User: Which surface of the target, a bacterial nucleotidyltransferase, does this 75-residue minibinder cover?

Target: MRWRQRLDNFSNALAQLGAACNQPGYTDLERSGLVQTFEFSFEPAWKTLQDLLFYEGYGAKTPRAAIRQGFESEYLDEEDCETLLDALEKRNLLSHAYRKELALEAETLIRTRYHPALARLHATLEAHRQA

Starting binder: SLFSDREIELYHRVNAYLRSVARAGDEVEEESEEERERREAAEDVALALGLAVTPALFNDPPKLKALIYTIAAAI

The predicted pose of the binder on its target:
């Protein structure tokens, strides 16, 4: 089904984000690359969740609705739901973090908060595909 | 420096464009099924291109330059 195809896209994006997070250090351009990889991983994550929820009979038309329903359907725990809602609110700020201080804060958030939450969601969705 | 200032600027412009396409559905209230399918296909292409551009940054500067110029020419 469609959500299974999107899960493949999410898997590919998450693998690239994981590799980017494992780099020992970043030039300014590489830090921008980390942020861009996160952005292009976050979109397939919630879109996969949205498609799965639609298949299950839930109409979640916005990213916020998809994340909140993901918590209600137990694909996200409360902390990860809050983390991904925070990421949603901050994604525009992260996209325009040209100042070094903001870019370093974005790097920290992605490596320590957002990537782990996406990885847990992915593991949950992958387990659901296998069941 | 592996990239000129112009190449760095172009990289940011390409990614800003791809990001805008990937998020096109965030505020759509009304669309036909055909419009939705077209929009979602464009979103998926933009995401795939963005993911191709970014790893090249880390691993393959000539490939990054080629991708940036190709995408910029298509915009």
């Amino acid at each position: 089904m469609r959500w299974r195809q999107r899960l493949d896209n999410f898997s590919n994006a998450l693998a690239q984000l994981g590799a980017a997070c494992n780099q020992p250090g970043y030039t300014d351009l590489e830090r921008s690359g980390l942020v861009q990889t996160f952005e292009f991983s976050f979109e397939p994550a919630w879109k996969t969740l949205q498609d799965l929820l639609f298949y299950e009979g839930y109409g979640a038309k916005t990213p916020r609705a998809a994340i909140r329903q993901g918590f209600e359907s137990e694909y996200l725990d409360e902390e990860d739901c809050e983390t991904l809602l925070d990421a949603l609110e901050k994604r525009n700020l992260l996209s325009h973090a040209y100042r070094k201080e903001l870019a370093l804060e974005a790097e920290t958030l992605i490596r320590t908060r957002y990537h782990p939450a996406l990885a847990r969601l992915h593991a949950t969705l992958e387990a659901h595909r296998q069941a | 420096s592996l990239f000129s200032d112009r190449e760095i600027e172009l990289y940011h412009r390409v990614n800003a464009y791809l990001r805008s396409v990937a998020r096109a559905g965030d505020e759509v209230e009304e669309e036909s099924e055909e419009e939705r399918e077209r929009r979602e296909a464009a979103e998926d292409v933009a995401l795939a291109l963005g993911l191709a551009v970014t790893p090249a940054l880390f691993n393959d500067p000539p490939k990054l330059k080629a991708l940036i110029y190709t995408i910029a020419a298509a915009i």

Reply: It covers a mostly helical face, with target Q36 and F40 in the middle, L29 and G33 toward one end, and charged residues including E39, E43, K47 and R91 toward the other. The binder's first two helices supply most of the contacts. All structures and outcomes here are computed, not measured.

User: Would the binder bind better or worse after F58->I?

Reply: Neither, it is predicted to be similar. In binder helix 2, F58 rests against target A20, Q23, E30 and G33, while the smaller isoleucine only grazes Q23 and E30. That packing seems dispensable. The start remains the incumbent, the best design so far, on which each variant is built.

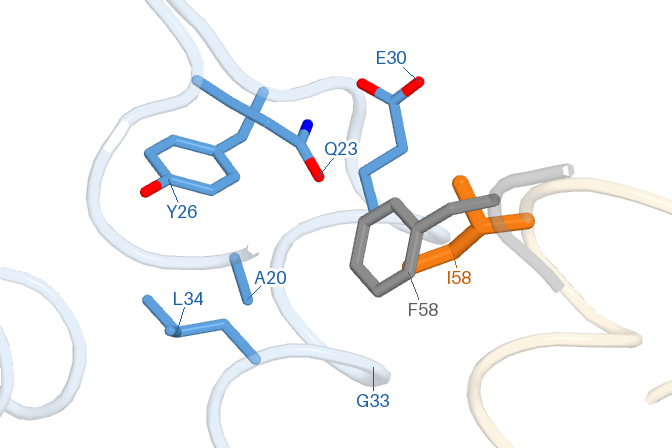
F58->I near target A20, Q23, E30 and G33, with the old side chain gray, the new one orange and target residues blue. Throughout, dashed lines are the polar contacts of just the one model drawn; the text counts only contacts that most of the models share.

User: After E40->F + A46->L + L51->T, does the binder attach better?

Reply: No, it is predicted to attach less well, so the incumbent stays. In helix 2, phenylalanine gives up a salt bridge to target R2, and L46 finds no steady contact. Binder L51 lies against target A13, Q16 and F40, whereas threonine reaches only N12 and A13. Lost charge pairing or lost hydrophobic packing could be responsible.

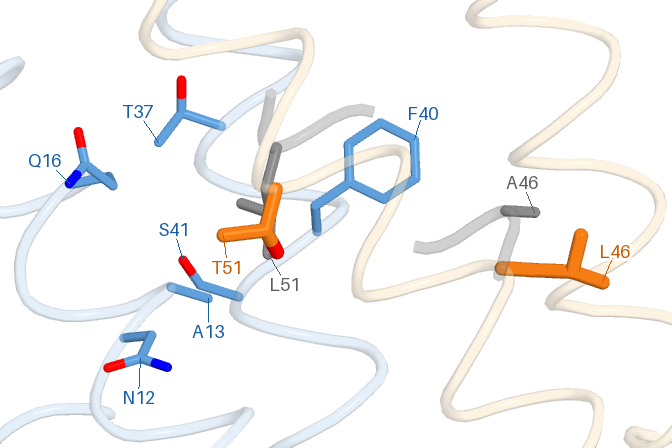
L51->T and A46->L beside target N12, A13, Q16 and F40.

User: Characterise the binding outcome of N15->M + E40->G + E43->D.

Reply: Predicted binding is unchanged, and none is kept. Methionine in helix 1 retains contact with target Q36 and adds F40. Glycine trades the salt bridge to target R2 for backbone hydrogen bonds to R2 and R6, while the shorter aspartate still pairs with target K47.

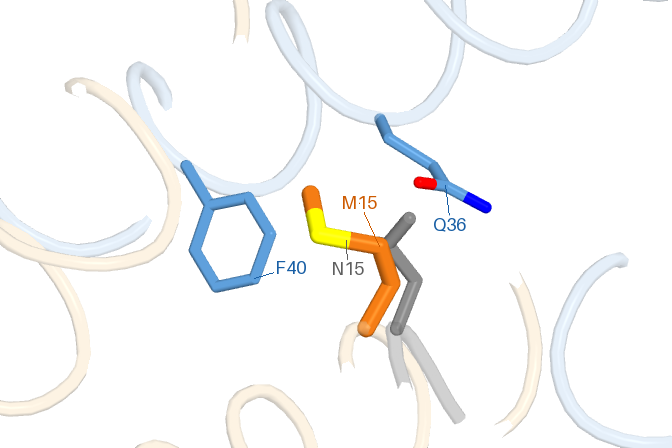
N15->M beside target Q36 and F40.

User: Would the binder bind better or worse after F58->R?

Reply: Neither, it is expected to be similar, so F58 stays. Arginine loses the ring's packing and merely brushes target Q16, again suggesting a tolerant position.

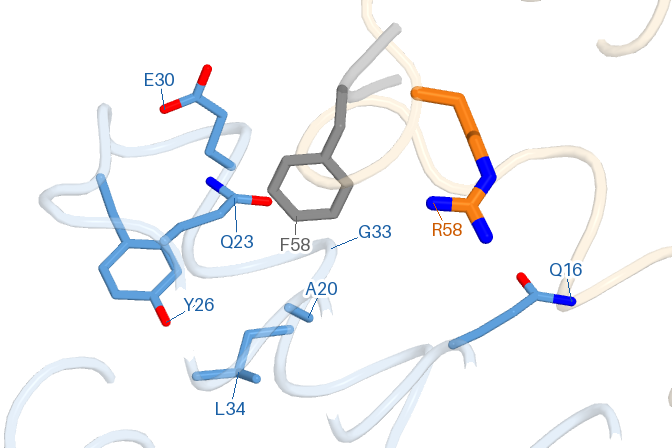
F58->R near target Q16, A20, Q23 and E30.

User: Does the binder attach better after L18->I + T54->N + A66->Q?

Reply: Yes, it is predicted to attach far better, and this variant becomes the incumbent. In helix 2, threonine lies against target G33 and T37, whereas asparagine meets Q36, a plausible partner for a polar amide. Binder position 18 keeps its contact with target F40, and position 66 in helix 3 has no steady contact either way. Binder F58 also gains target L34. The helices may sit better, but no single replacement can take the credit.

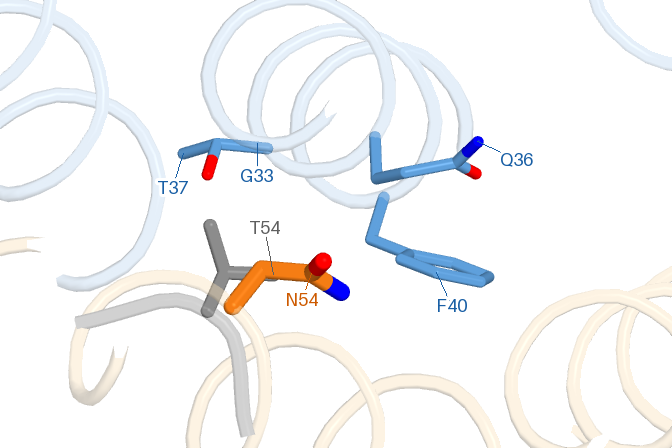
T54->N among target G33, Q36, T37 and F40.

User: Characterise the outcome of N15->Y + G50->A + L51->Y.

Reply: Predicted binding is greatly impaired, and the incumbent holds. Binder Y15 and A50 both press against target F40, while tyrosine at 51 leaves target A13 and F40 for N12 and Q16. Binder D44 also loses its salt bridge to target R6. The added bulk may crowd the middle of the interface.

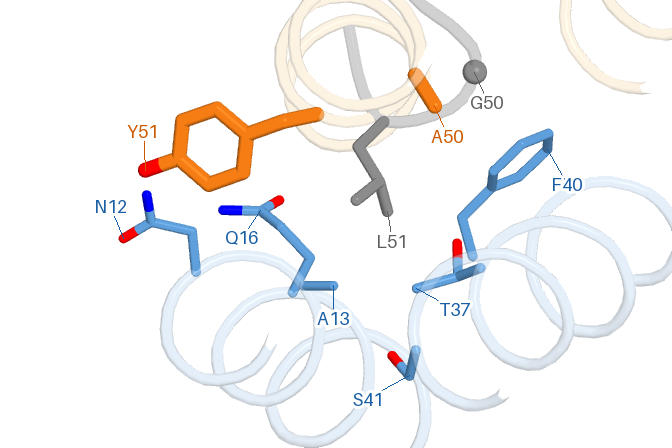
L51->Y and G50->A near target N12, A13, Q16 and F40.

User: Would binding be better or worse after N15->L + D26->E + L51->Y?

Reply: Far worse, by prediction, so none carries forward. Binder L15 still meets target Q36, and E26 adds target W46 and P63. Y51 hydrogen-bonds to target Q16 but loses F40, and the binder shifts on the target. Tyrosine at 51, shared with the previous variant, is the likeliest suspect.

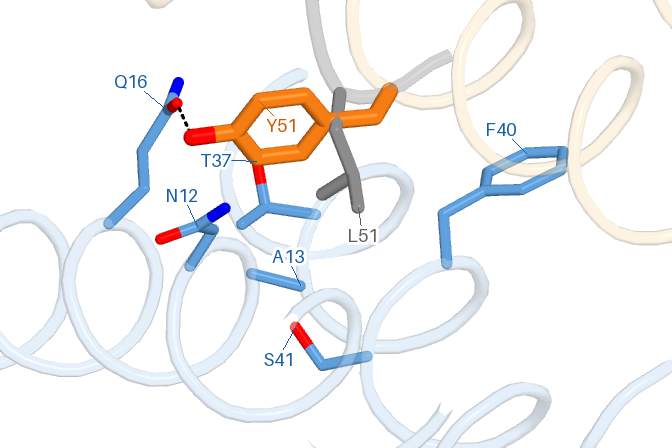
L51->Y beside target A13, Q16 and F40.

User: Does D26->E alone make the binder attach better?

Reply: No, modelled binding is about as before, and D26 stays. Both acids in helix 1 pair with target R91. The longer glutamate reaches target W46 and P63 but also nears the like-charged E43, perhaps cancelling any gain. This points to the other replacements in the previous variant.

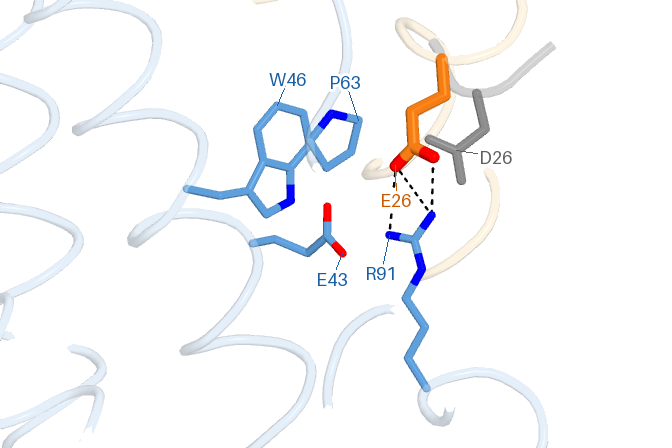
D26->E among target E43, W46, P63 and R91.

User: Characterise the binding outcome of L47->M.

Reply: Binding is predicted to be unchanged, so leucine remains. From helix 2, methionine keeps contact with target E43, P44 and K47 but loses F40. A flexible hydrophobic chain of similar size seems adequate.

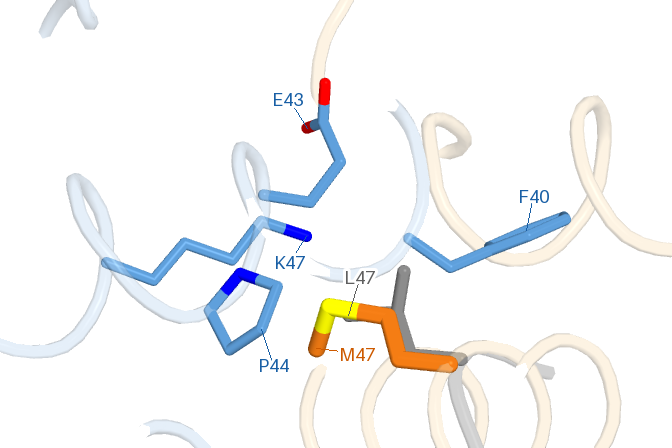
L47->M against target F40, E43, P44 and K47.

User: Would the binder bind better or worse after R19->P?

Reply: Far worse, the prediction says, and the incumbent stays. Arginine forms a salt bridge with target E39 and hydrogen bonds with Q36 and S95, while proline only touches F40. Lacking a backbone amide hydrogen, proline may also distort helix 1.

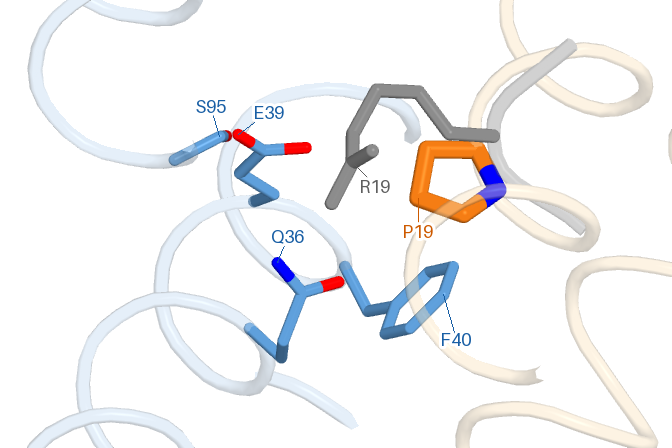
R19->P near target Q36, E39, F40 and S95.

User: Does it attach better after R19->N?

Reply: No, it is expected to attach about as before, and R19 stays. Asparagine keeps the hydrogen bond to target Q36 and touches F40, without the E39 salt bridge. Proline's penalty therefore probably reflects backbone strain or lost hydrogen bonding more than lost charge.

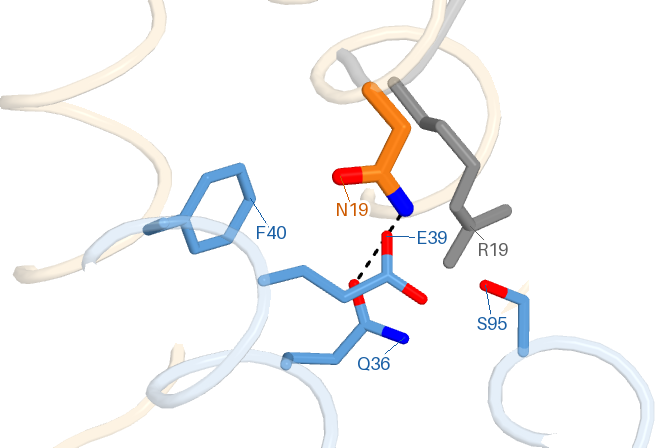
R19->N near target Q36, E39, F40 and S95.

User: Characterise the outcome of P55->N.

Reply: Predicted binding improves, making this the incumbent. Proline in helix 2 rests on target Q16, which asparagine only skims, so direct contact hardly explains the gain. Removing proline may relax the helix: binder L51 regains its packing against target Q16. Elsewhere, binder R23 adds a hydrogen bond to the backbone of target R91.

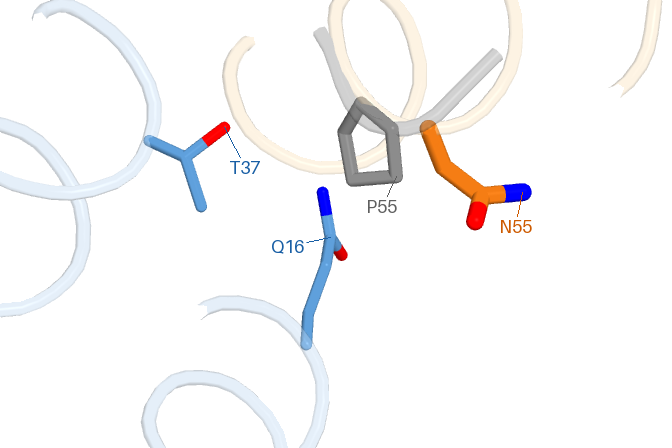
P55->N beside target Q16 and T37.

User: Would the binder bind better or worse after R19->S + A22->D + L51->E?

Reply: Worse, by prediction, so the incumbent stands. Serine hydrogen-bonds to target E39 in place of the salt bridge. D22 in helix 1 pairs with target K47 but lies near the like-charged E43. Glutamate at 51 keeps target Q16 and loses A13 and F40, a nonpolar patch that probably disfavors charge.

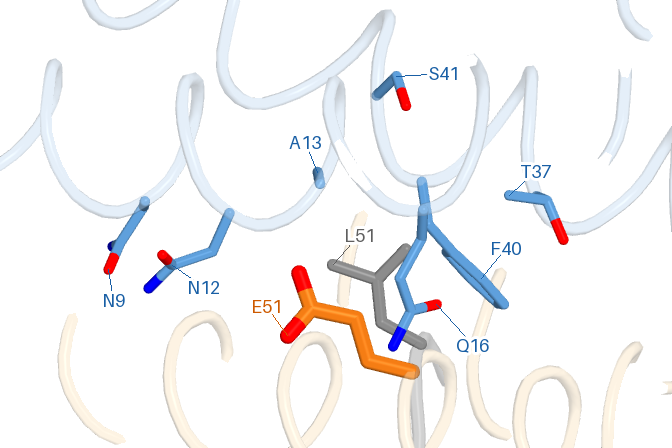
L51->E near target A13, Q16 and F40.

User: Does the binder attach better after E40->Q + G50->W + L57->Y?

Reply: No, it is predicted to attach far less well, and none is kept. Q40 swaps the salt bridge to target R2 for a hydrogen bond, and Y57 adds one to the backbone of target L29. Where glycine scarcely meets target F40, tryptophan lies against E39 and F40, and binder I18 loses its contact with that ring. Crowding at 50 is a plausible cause.

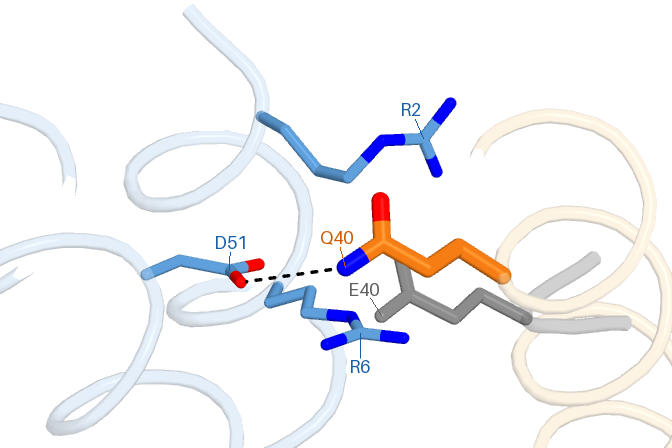
E40->Q among target R2, R6 and D51.

User: Characterise the binding outcome of F3->K + E40->Q + N54->F.

Reply: Modelled binding is impaired, so the incumbent stays. Lysine in the binder's opening loop loses target L29, and Q40 again forfeits the salt bridge. Binder F54 spreads over target Q36, T37 and F40, while binder N15 and R19 lose contacts with Q36. The ring may disturb that polar cluster.

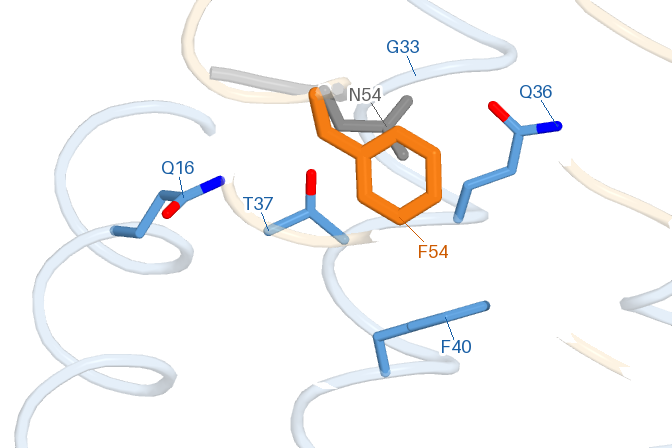
N54->F near target Q36, T37 and F40.

User: Would binding be better or worse after I8->W + R19->T + L47->W?

Reply: It is predicted to be worse, and none carries forward. In helix 1, W8 covers target D28, L29 and S32, where isoleucine only grazes L29. W47 gains target R6 and K47 but loses F40, and T19 gives up the bonds to target Q36 and E39. Broader contact at the edges may not offset these central losses.

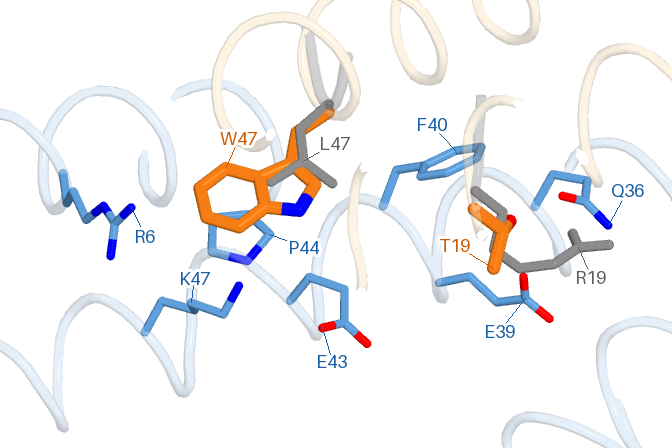
L47->W and R19->T near target R6, Q36, E39, F40 and K47.

User: Does A22->L + D26->E + N55->Q make it attach better?

Reply: No, computed binding is about as before, and the incumbent stays. L22 adds packing against target F40 and E43, E26 again reaches target W46 and P63, and Q55 only skims target Q16. Binder R23 loses its salt bridge to target E39, so gains and losses may balance.

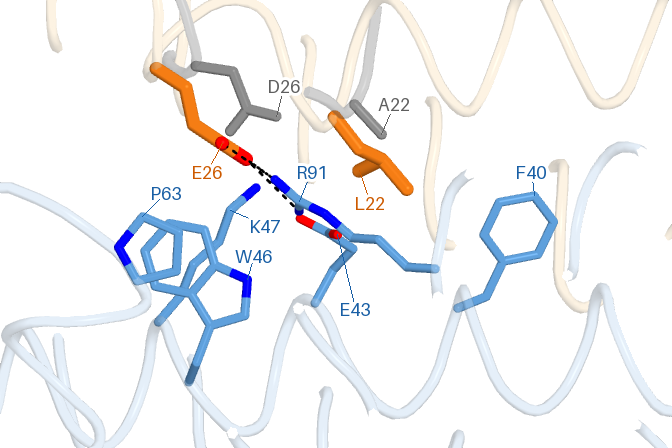
D26->E and A22->L near target F40, E43, W46, P63 and R91.

User: Characterise the outcome of F3->V + G50->L + N55->L.

Reply: Predicted binding is greatly impaired, so none is kept. Valine still touches target L29, and L55 settles against target Q16. L50 presses on target F40, which binder I18 again loses. The echo of tryptophan at 50 suggests there is little room for a side chain.

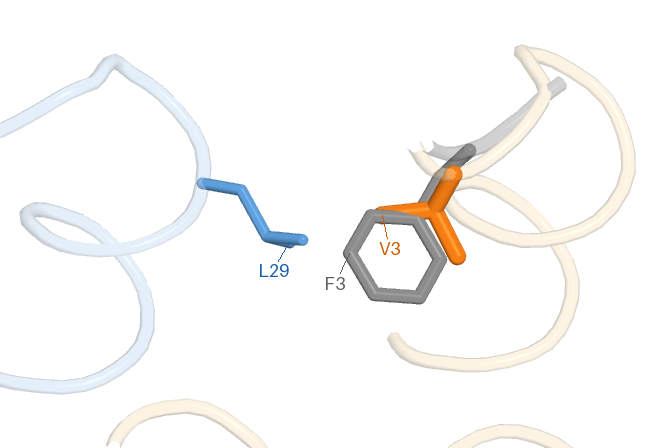
F3->V beside target L29.

User: Would the binder bind better or worse after F3->M?

Reply: Neither, it is predicted to be similar, and F3 stays. Methionine has only slight contact with target L29, and binder Y11 loses its hydrogen bond to the backbone of target G33. Neither the ring nor that bond seems essential.

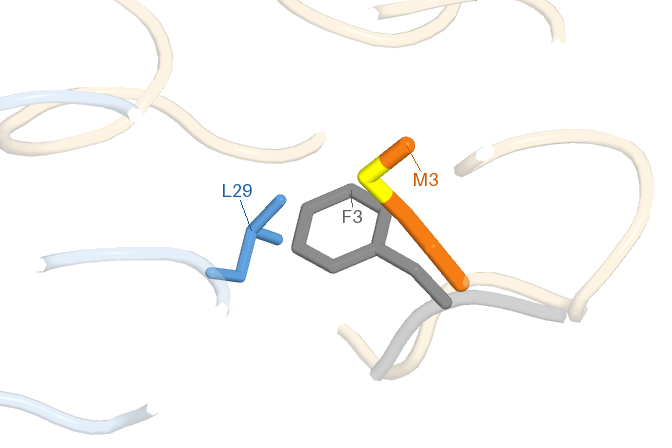
F3->M beside target L29.

User: Which design ranks best overall?

Reply: The one carrying L18->I + T54->N + P55->N + A66->Q. It has a confidently modelled interface and is predicted to bind far better than the start.

Its sequence is: SLFSDREIELYHRVNAYIRSVARAGDEVEEESEEERERREAAEDVALALGLAVNNALFNDPPKLKQLIYTIAAAI

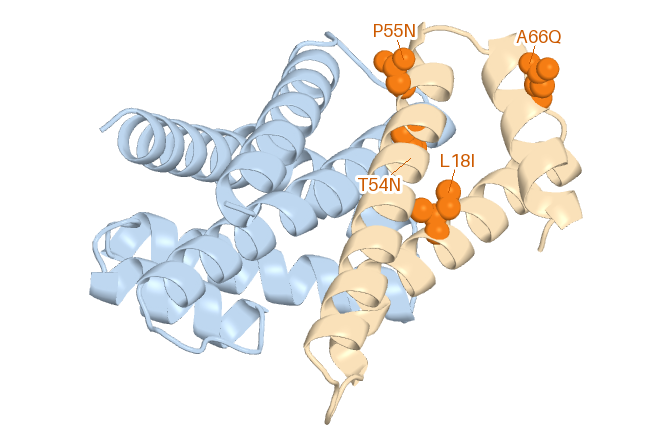
The whole complex, with the target pale blue, the binder pale orange and side chains that differ from the start as orange spheres.

User: What does this target want from a binder?

Reply: The predictions favor medium-sized hydrophobic side chains around target F40, supplied by binder I18, L47 and L51, with glycine at 50 leaving room. Beside these, they favor polar residues around target Q36, here binder N54 and a hydrogen-bond donor at 19, and an amide over proline at 55.

The favored design also complements the target's charges: binder R19 and R23 face its acidic E39 and E43, while binder D26, E40, E43 and D44 pair with target R91, R2, K47 and R6, respectively. Binder F3, Y11, L57 and F58 cover the end around target L29, where positions 3 and 58 tolerate some change.

The predictions argue most directly against proline at 19. They also disfavor a side chain at 50, polar or aromatic replacements at 51 and a ring at 54, though those are inferences from variants with several replacements.